Scientist: The surface this minibinder covers on a DUF718 domain protein from leotiomyceta takes in helices, a bit of strand and a loop.

The target is: MSDELPRRFAQTIKLKPEHVAEYKQVHARVWPEVLAQNEQCNIRDYSIFYDDQSHYLFASFKYVGTDFASDMKRMAENPRVREWWKMTDAFQESLVPGAVSSESVEPSWWKPIEEVFYQP

The starting binder is: GLRRLIRRLRNALYDAEELLARLLMAIFSIKAKSDADKDKEARRALRPYQRMAAAVERRVARLRRRLRRARRRLSRSSGHGDHHSDELDS

In silico complex, binder last:
């Protein structure tokens, strides 16, 4: 029996205010191929939160796989996922100067943020 | 202590794996947007990412080995010890 807790991620980015309604609409019916790919790549408990005062998005998810880089590469190889990212990138504004898109290496598009408390 | 070492190794491994993921995605994106086999500019753009990815892959492998070793050491020592006041890392 493994007592290992799943790896957890928290990230933030700004949502362009003029695209708030569109962002919510597309996330109300995320493409089935994107949902399936998230699951197949060992992503669990994926939530995106929106604050309408700051226009920040906050994403969290767990990773339950064994090879994160390989799973993310496999996700990026899926053309439906890349199409999804191209659309969602257009709604977002990175908080990190120099980031261009979800394909940025350094700096990353979504800003990683620190977990200061977790209770399983 | 050993728990602190494990935390440091885990955090370093996670950082390296996230960087590797972005490198592999960038390499794929460049290849998907261009005929890299036939385009010298695309091949030139790929080289730094490919070199970085290779170096980071080696670092990931080293960190994984060190982390497995440290966790095995903890498992052996925890068979003798009291766990009532385990240190939490949050």
């Amino acid at each position: 029996m493994s007592d290992e807790l799943p790896r957890r991620f928290a990230q933030t980015i700004k949502l362009k205010p003029e695209h708030v309604a569109e962002y919510k609409q597309v996330h109300a019916r995320v493409w089935p191929e994107v949902l399936a790919q998230n699951e197949q790549c060992n992503i669990r408990d994926y939530s995106i939160f929106y604050d309408d005062q700051s226009h920040y998005l906050f994403a969290s998810f767990k990773y339950v796989g064994t090879d994160f880089a390989s799973d993310m590469k496999r996700m990026a190889e899926n053309p439906r996922v890349r199409e999804w990212w191209k659309m969602t990138d257009a709604f977002q504004e990175s908080l990190v100067p120099g980031a261009v898109s979800s394909e940025s290496v350094e700096p990353s598009w979504w800003k990683p943020i620190e977990e200061v408390f977790y209770q399983p | 202590g050993l728990r602190r070492l494990i935390r440091r190794l885990r955090n370093a491994l996670y950082d390296a794996e996230e960087l590797l993921a972005r490198l592999l995605m960038a390499i794929f994106s460049i290849k998907a947007k261009s005929d890299a086999d036939k385009d010298k500019e695309a091949r030139r753009a790929l080289r730094p990412y490919q070199r970085m990815a290779a170096a980071v892959e080696r670092r990931v492998a080293r960190l994984r080995r060190r982390l497995r070793r440290a966790r095995r050491r903890l498992s052996r020592s925890s068979g003798h010890g009291d766990h009532h006041s385990d240190e939490l890392d949050s």

How do they meet?

Colleague: Mostly through the binder's first helix, which runs past the target's strand residues R7 and F9, helical residues from F68 to W85, and the loop around V105. Every structure and outcome here is computed, not measured.

Scientist: Each candidate is compared with the reference, the best binder so far. What about Y14→W, E17→I and R22→N in that first helix?

Colleague: That ranks far lower, with no reliable placement. Binder Y14 and E17 originally engage target R7, while binder R22 reaches target V105 and E106. Losing salt bridges may hurt, but the replacements can't be judged separately.

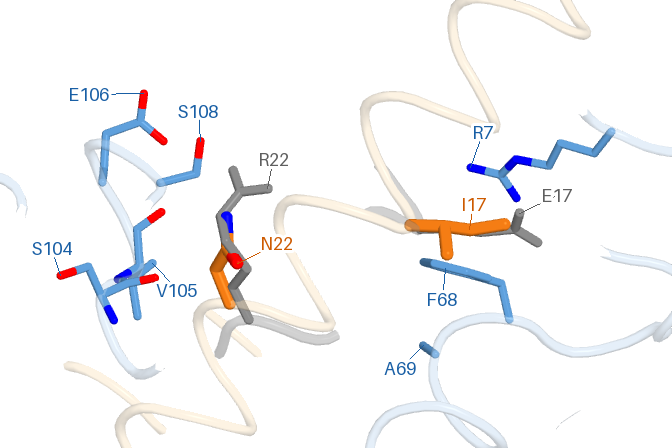
R22→N and E17→I are overlaid on the earlier pose near target R7, V105 and E106, with old side chains gray, new ones orange and target residues blue. Only one of the repeated predictions is pictured each time, with dashes for its possible hydrogen bonds; the text counts only contacts that most of the models share.

Scientist: And E17→D alone?

Colleague: It ranks about level, so the reference stays. The shorter acid keeps the salt bridge to target R7 and adds contacts with F68 and A69, perhaps offset by nearing the target's like-charged D67.

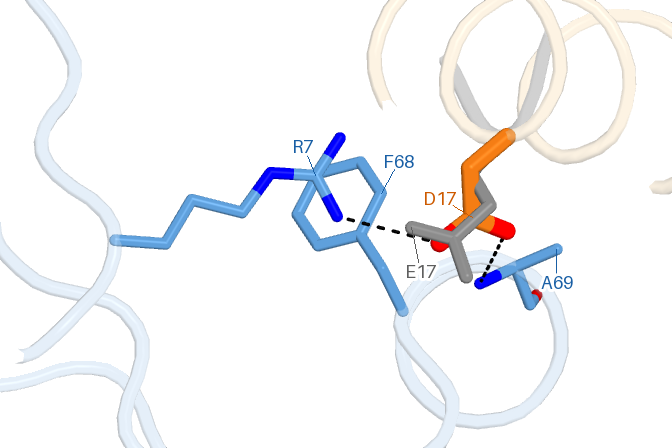
E17→D is shown with target R7, F68 and A69.

Scientist: How about L24→Y, with R64→N in the second helix?

Colleague: This ranks higher and becomes the reference. Tyrosine lies against target A69 and K73, as leucine does, while position 64 gives up its salt bridge to target D67. A ring may suit lysine's long hydrocarbon stem, but neighbouring contacts also change, and neither replacement is isolated.

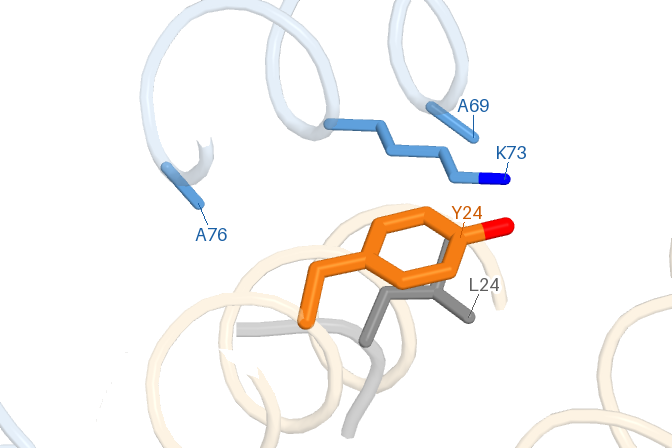
L24→Y is shown with target A69, K73 and A76.

Scientist: What do Y14→P, R71→Q and S75→E do?

Colleague: The candidate ranks far lower. Proline loses the backbone hydrogen bond with target R7 and may distort the helix. In the second helix, position 71 loses its salt bridge to target E4, and 75 makes no lasting contact either way.

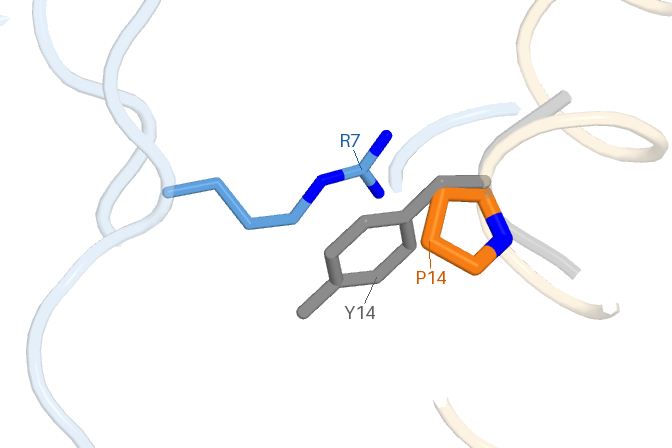
Y14→P is shown with target R7.

Scientist: Then E18→Q with Y24→Q?

Colleague: Far lower in rank, and the binding mode becomes uncertain. Binder E18 pairs with target R7 and touches F9, and Y24 covers target A69 and K73. The glutamines remove both a charge and a ring, and either could matter.

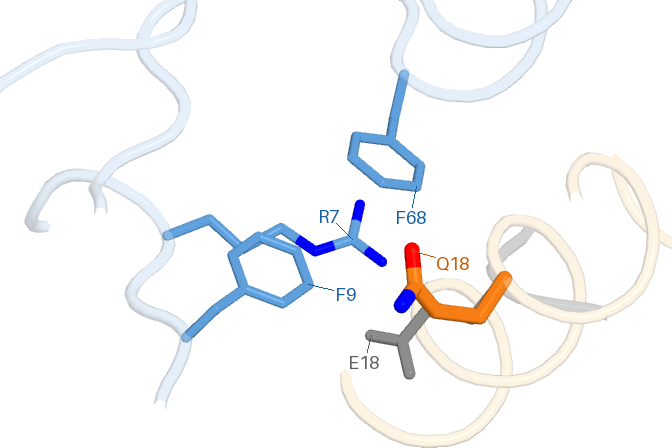
E18→Q is overlaid on the earlier pose near target R7, F9 and F68.

Scientist: Suppose we take E18→W and F28→K.

Colleague: That ranks far lower, without a dependable pose. The acid facing target R7 is gone. Farther along the helix, binder F28 rests against target K73, A76, E77 and R82, where a lysine might be repelled by the basic residues.

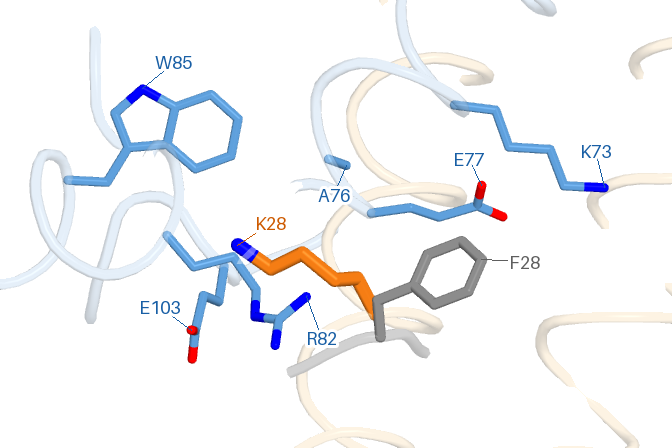
F28→K is shown with target K73, A76, E77 and R82.

Scientist: Where do L23→I and Y24→W land?

Colleague: About even with the reference, which stands. Isoleucine keeps leucine's contact with target V105, and tryptophan keeps target K73 but loses A69. Both positions seem to allow some variation among hydrophobic side chains.

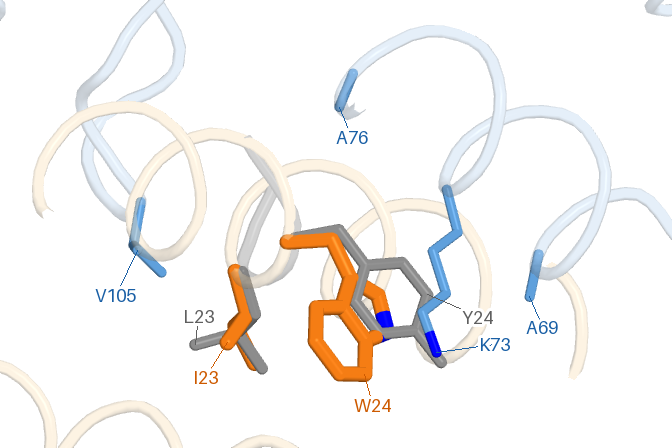
Y24→W and L23→I are shown with target A69, K73 and V105.

Scientist: And Y24→H with F28→W?

Colleague: The pair ranks far lower, and no trustworthy pose emerges. Both original rings touch target K73. Histidine offers less hydrophobic surface and tryptophan needs more room, though either explanation is an inference.

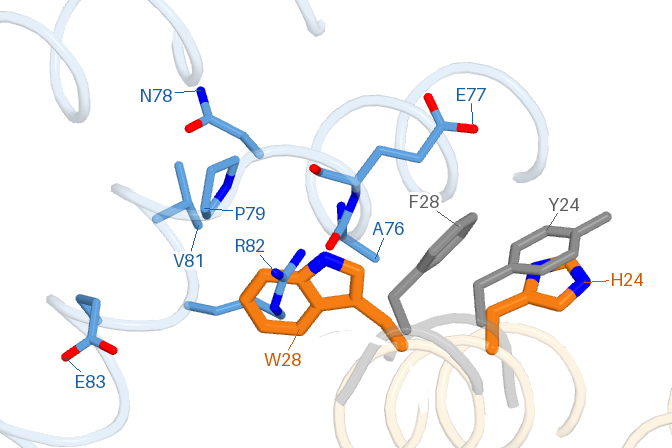
F28→W and Y24→H are overlaid on the earlier pose near target A76, E77 and R82.

Scientist: What about F28→I by itself?

Colleague: It ranks higher and is carried forward. Isoleucine keeps target K73, A76 and E77 while letting go of R82. Binder E18 regains target F68, and A21 regains F68 and A69, so the smaller side chain may let the helix settle more closely.

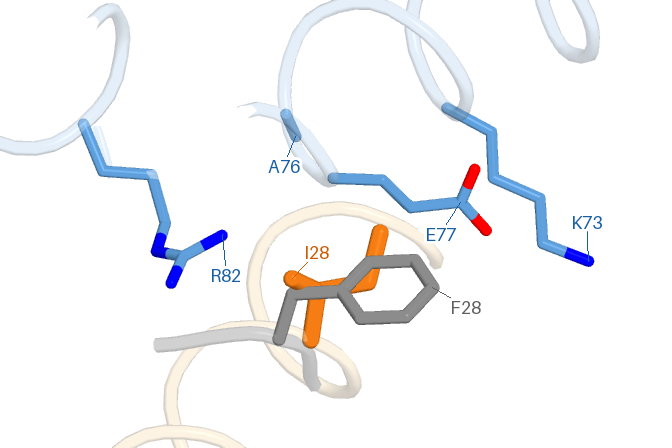
F28→I is shown with target K73, A76, E77 and R82.

Scientist: How do A21→L and K33→Q fare in that helix?

Colleague: They rank far lower. Alanine nestles against target F68, A69 and M72, but leucine keeps only M72. The binder shifts, and its Y14 and E18 lose their bonds to target R7. Crowding is plausible, although glutamine also drops position 33's salt bridge to target E103.

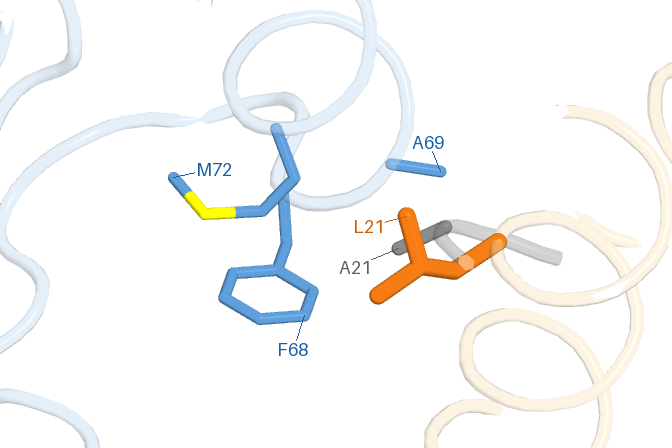
A21→L is shown with target F68, A69 and M72.

Scientist: And A21→E alone?

Colleague: Its rank is far lower, with no credible docking. A larger, charged group now faces the hydrophobic patch of target F68, A69 and M72. Together with the leucine result, this suggests there is room for little beyond alanine.

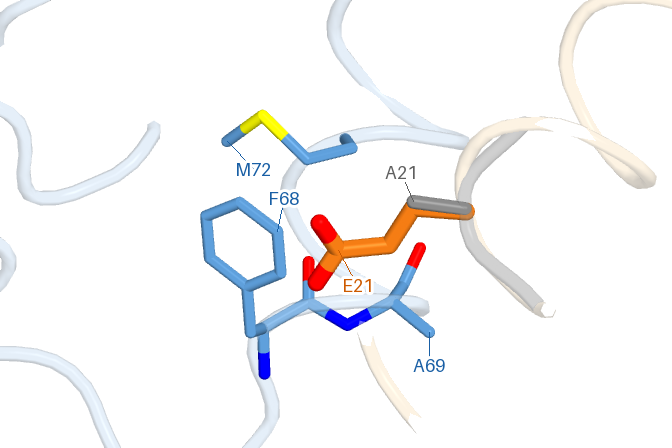
A21→E is overlaid on the earlier pose near target F68, A69 and M72.

Scientist: Next door, what does L20→Y do?

Colleague: It ranks far lower. Tyrosine still touches target A69, but binder A21 and Y24 lose that residue, and A21 loses F68 too. Y24 gains a hydrogen bond to target E77, yet the bulkier ring at 20 probably levers the helix off its seat.

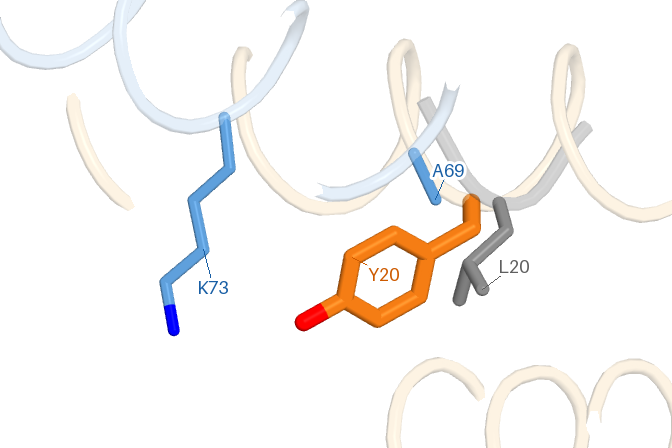
L20→Y is shown with target A69 and K73.

Scientist: What happens with Y14→V?

Colleague: That one ranks lower. Valine still touches target R7, but the backbone hydrogen bond disappears. A broad ring may support arginine's flat charged end better than a short branched side chain can.

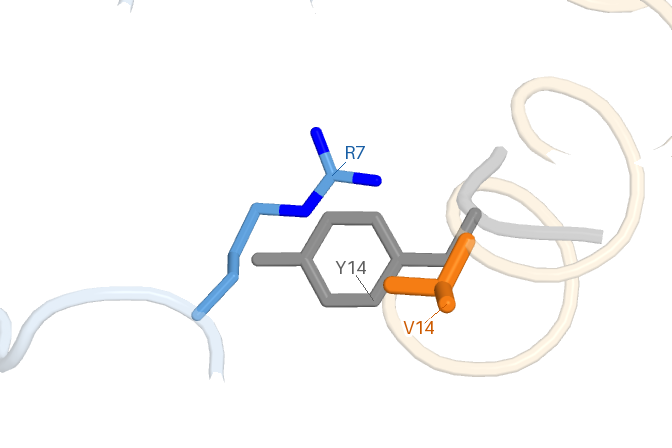
Y14→V is shown with target R7.

Scientist: And E18→L?

Colleague: The reference ranks higher. Leucine keeps target F9 and F68 and adds P112, but cannot form glutamate's salt bridge with R7. Binder Y14 also leaves R7, so extra hydrophobic contact apparently doesn't repay the lost charge pairing.

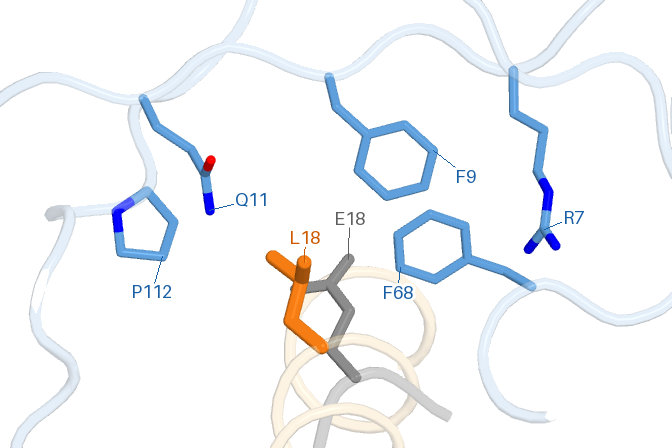
E18→L is shown with target R7, F9, F68 and P112.

Scientist: What of D82→Y, in a binder loop?

Colleague: The ranking is essentially unchanged, and the reference stays. Neither side chain holds any steady contact with the target.

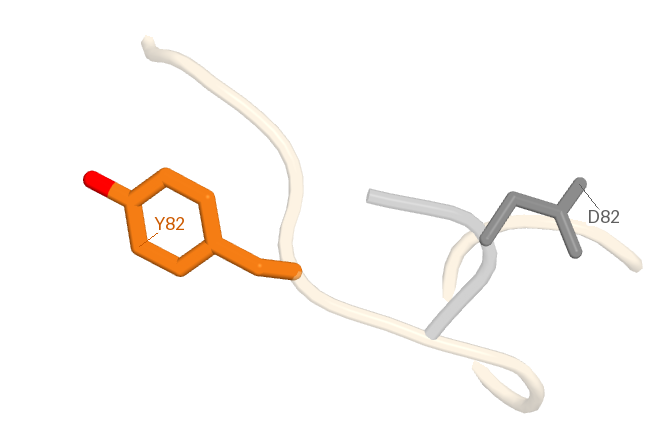
D82→Y is shown with the old binder overlaid on the new pose and no target residue close enough to draw.

Scientist: In the first helix, how about Y14→F, R22→D and A26→M?

Colleague: Together they rank far lower and leave the pose unresolved. Binder R22 hydrogen-bonds to target V105's backbone, touches S108 and pairs with E106, which aspartate would probably repel. But methionine could also crowd the loop that A26 only grazes, and the ring beside target R7 loses its hydroxyl.

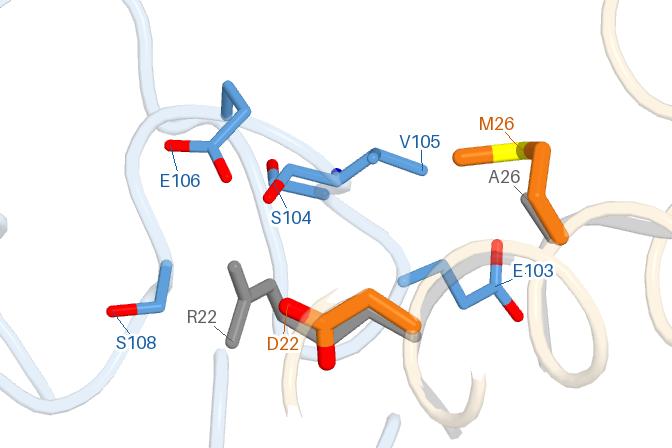
R22→D and A26→M are overlaid on the earlier pose near target E103, V105, E106 and S108.

Scientist: Then I28→M with S29→M?

Colleague: This candidate ranks lower. Position 28 loses target K73, while 29 gains target R82 but forfeits serine's hydrogen bond to E103. Long, flexible side chains may fit less well here, though their effects aren't separated.

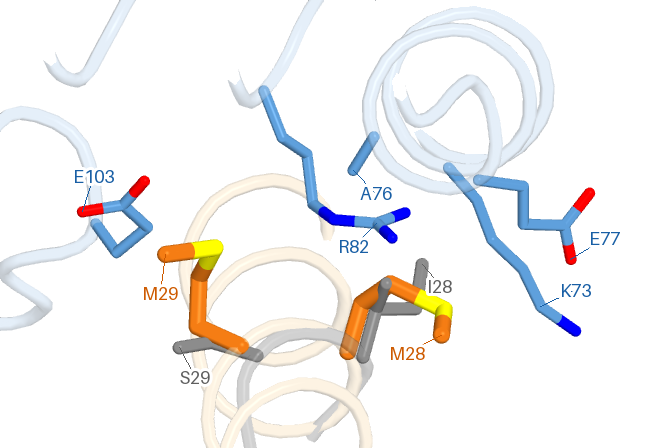
I28→M and S29→M are shown with target K73, E77, R82 and E103.

Scientist: What do Y14→W, M25→I and I28→V give?

Colleague: A higher rank, and a new reference. Tryptophan preserves tyrosine's interactions with target R7, and valine still meets K73, A76 and E77. Isoleucine at 25 keeps target A76 and W85 and adds M72 and E103. That fuller packing may help, but the gain belongs to the set. Evidently tryptophan at 14, also in the first candidate, can be accommodated.

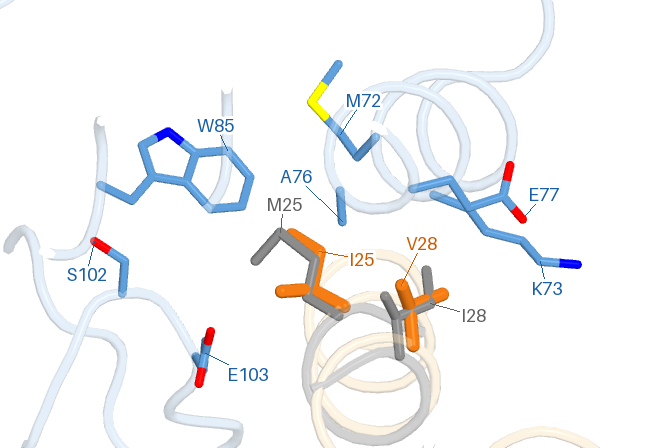
M25→I and I28→V are shown with target M72, K73, A76, E77, W85 and E103.

Scientist: And R76→A in the binder's second helix, with D82→Y?

Colleague: It ranks much the same, so the reference holds. Neither position engages the target consistently, before or after.

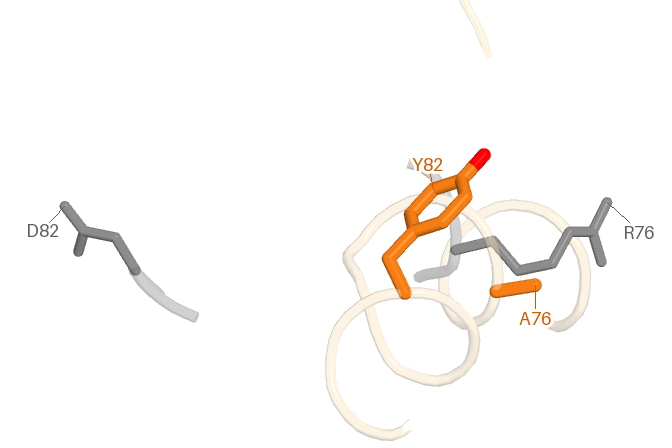
R76→A and D82→Y are shown with no target residue close enough to draw.

Scientist: Which design comes out best overall?

Colleague: The one carrying Y14→W, L24→Y, M25→I, F28→V and R64→N. It ranks far higher than the start, and its interface is predicted with confidence.

Its sequence is: GLRRLIRRLRNALWDAEELLARLYIAIVSIKAKSDADKDKEARRALRPYQRMAAAVERRVARLNRRLRRARRRLSRSSGHGDHHSDELDS

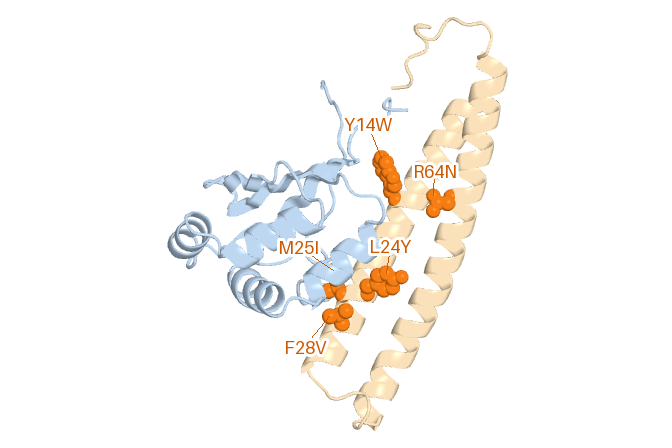
The final complex shows the target in pale blue, the binder in pale orange and side chains that differ from the start as orange spheres.

Scientist: So what does this target want from a binder?

Colleague: The predictions favor a closely seated helix with a hydrophobic middle and polar contacts on either side. Around target R7, they favor tyrosine or tryptophan at binder position 14, either acid at 17 and glutamate at 18. Against target F68, A69 and M72, they favor alanine at 21, with leucine at 20 beside A69. Along the stretch from target K73 to W85, the best design has tyrosine at 24 and compact branched side chains at 25 and 28. It also keeps binder R22 facing target V105 and E106, L23 and Y49 against V105, and S29 and K33 at E103, though none of these is tested alone.

The predictions argue against added bulk at binder positions 20 and 21, charge at 21, valine at 14 and trading the acid at 18 for a hydrophobe. Replacements at binder positions 76 and 82, away from the interface, offer no predicted gain.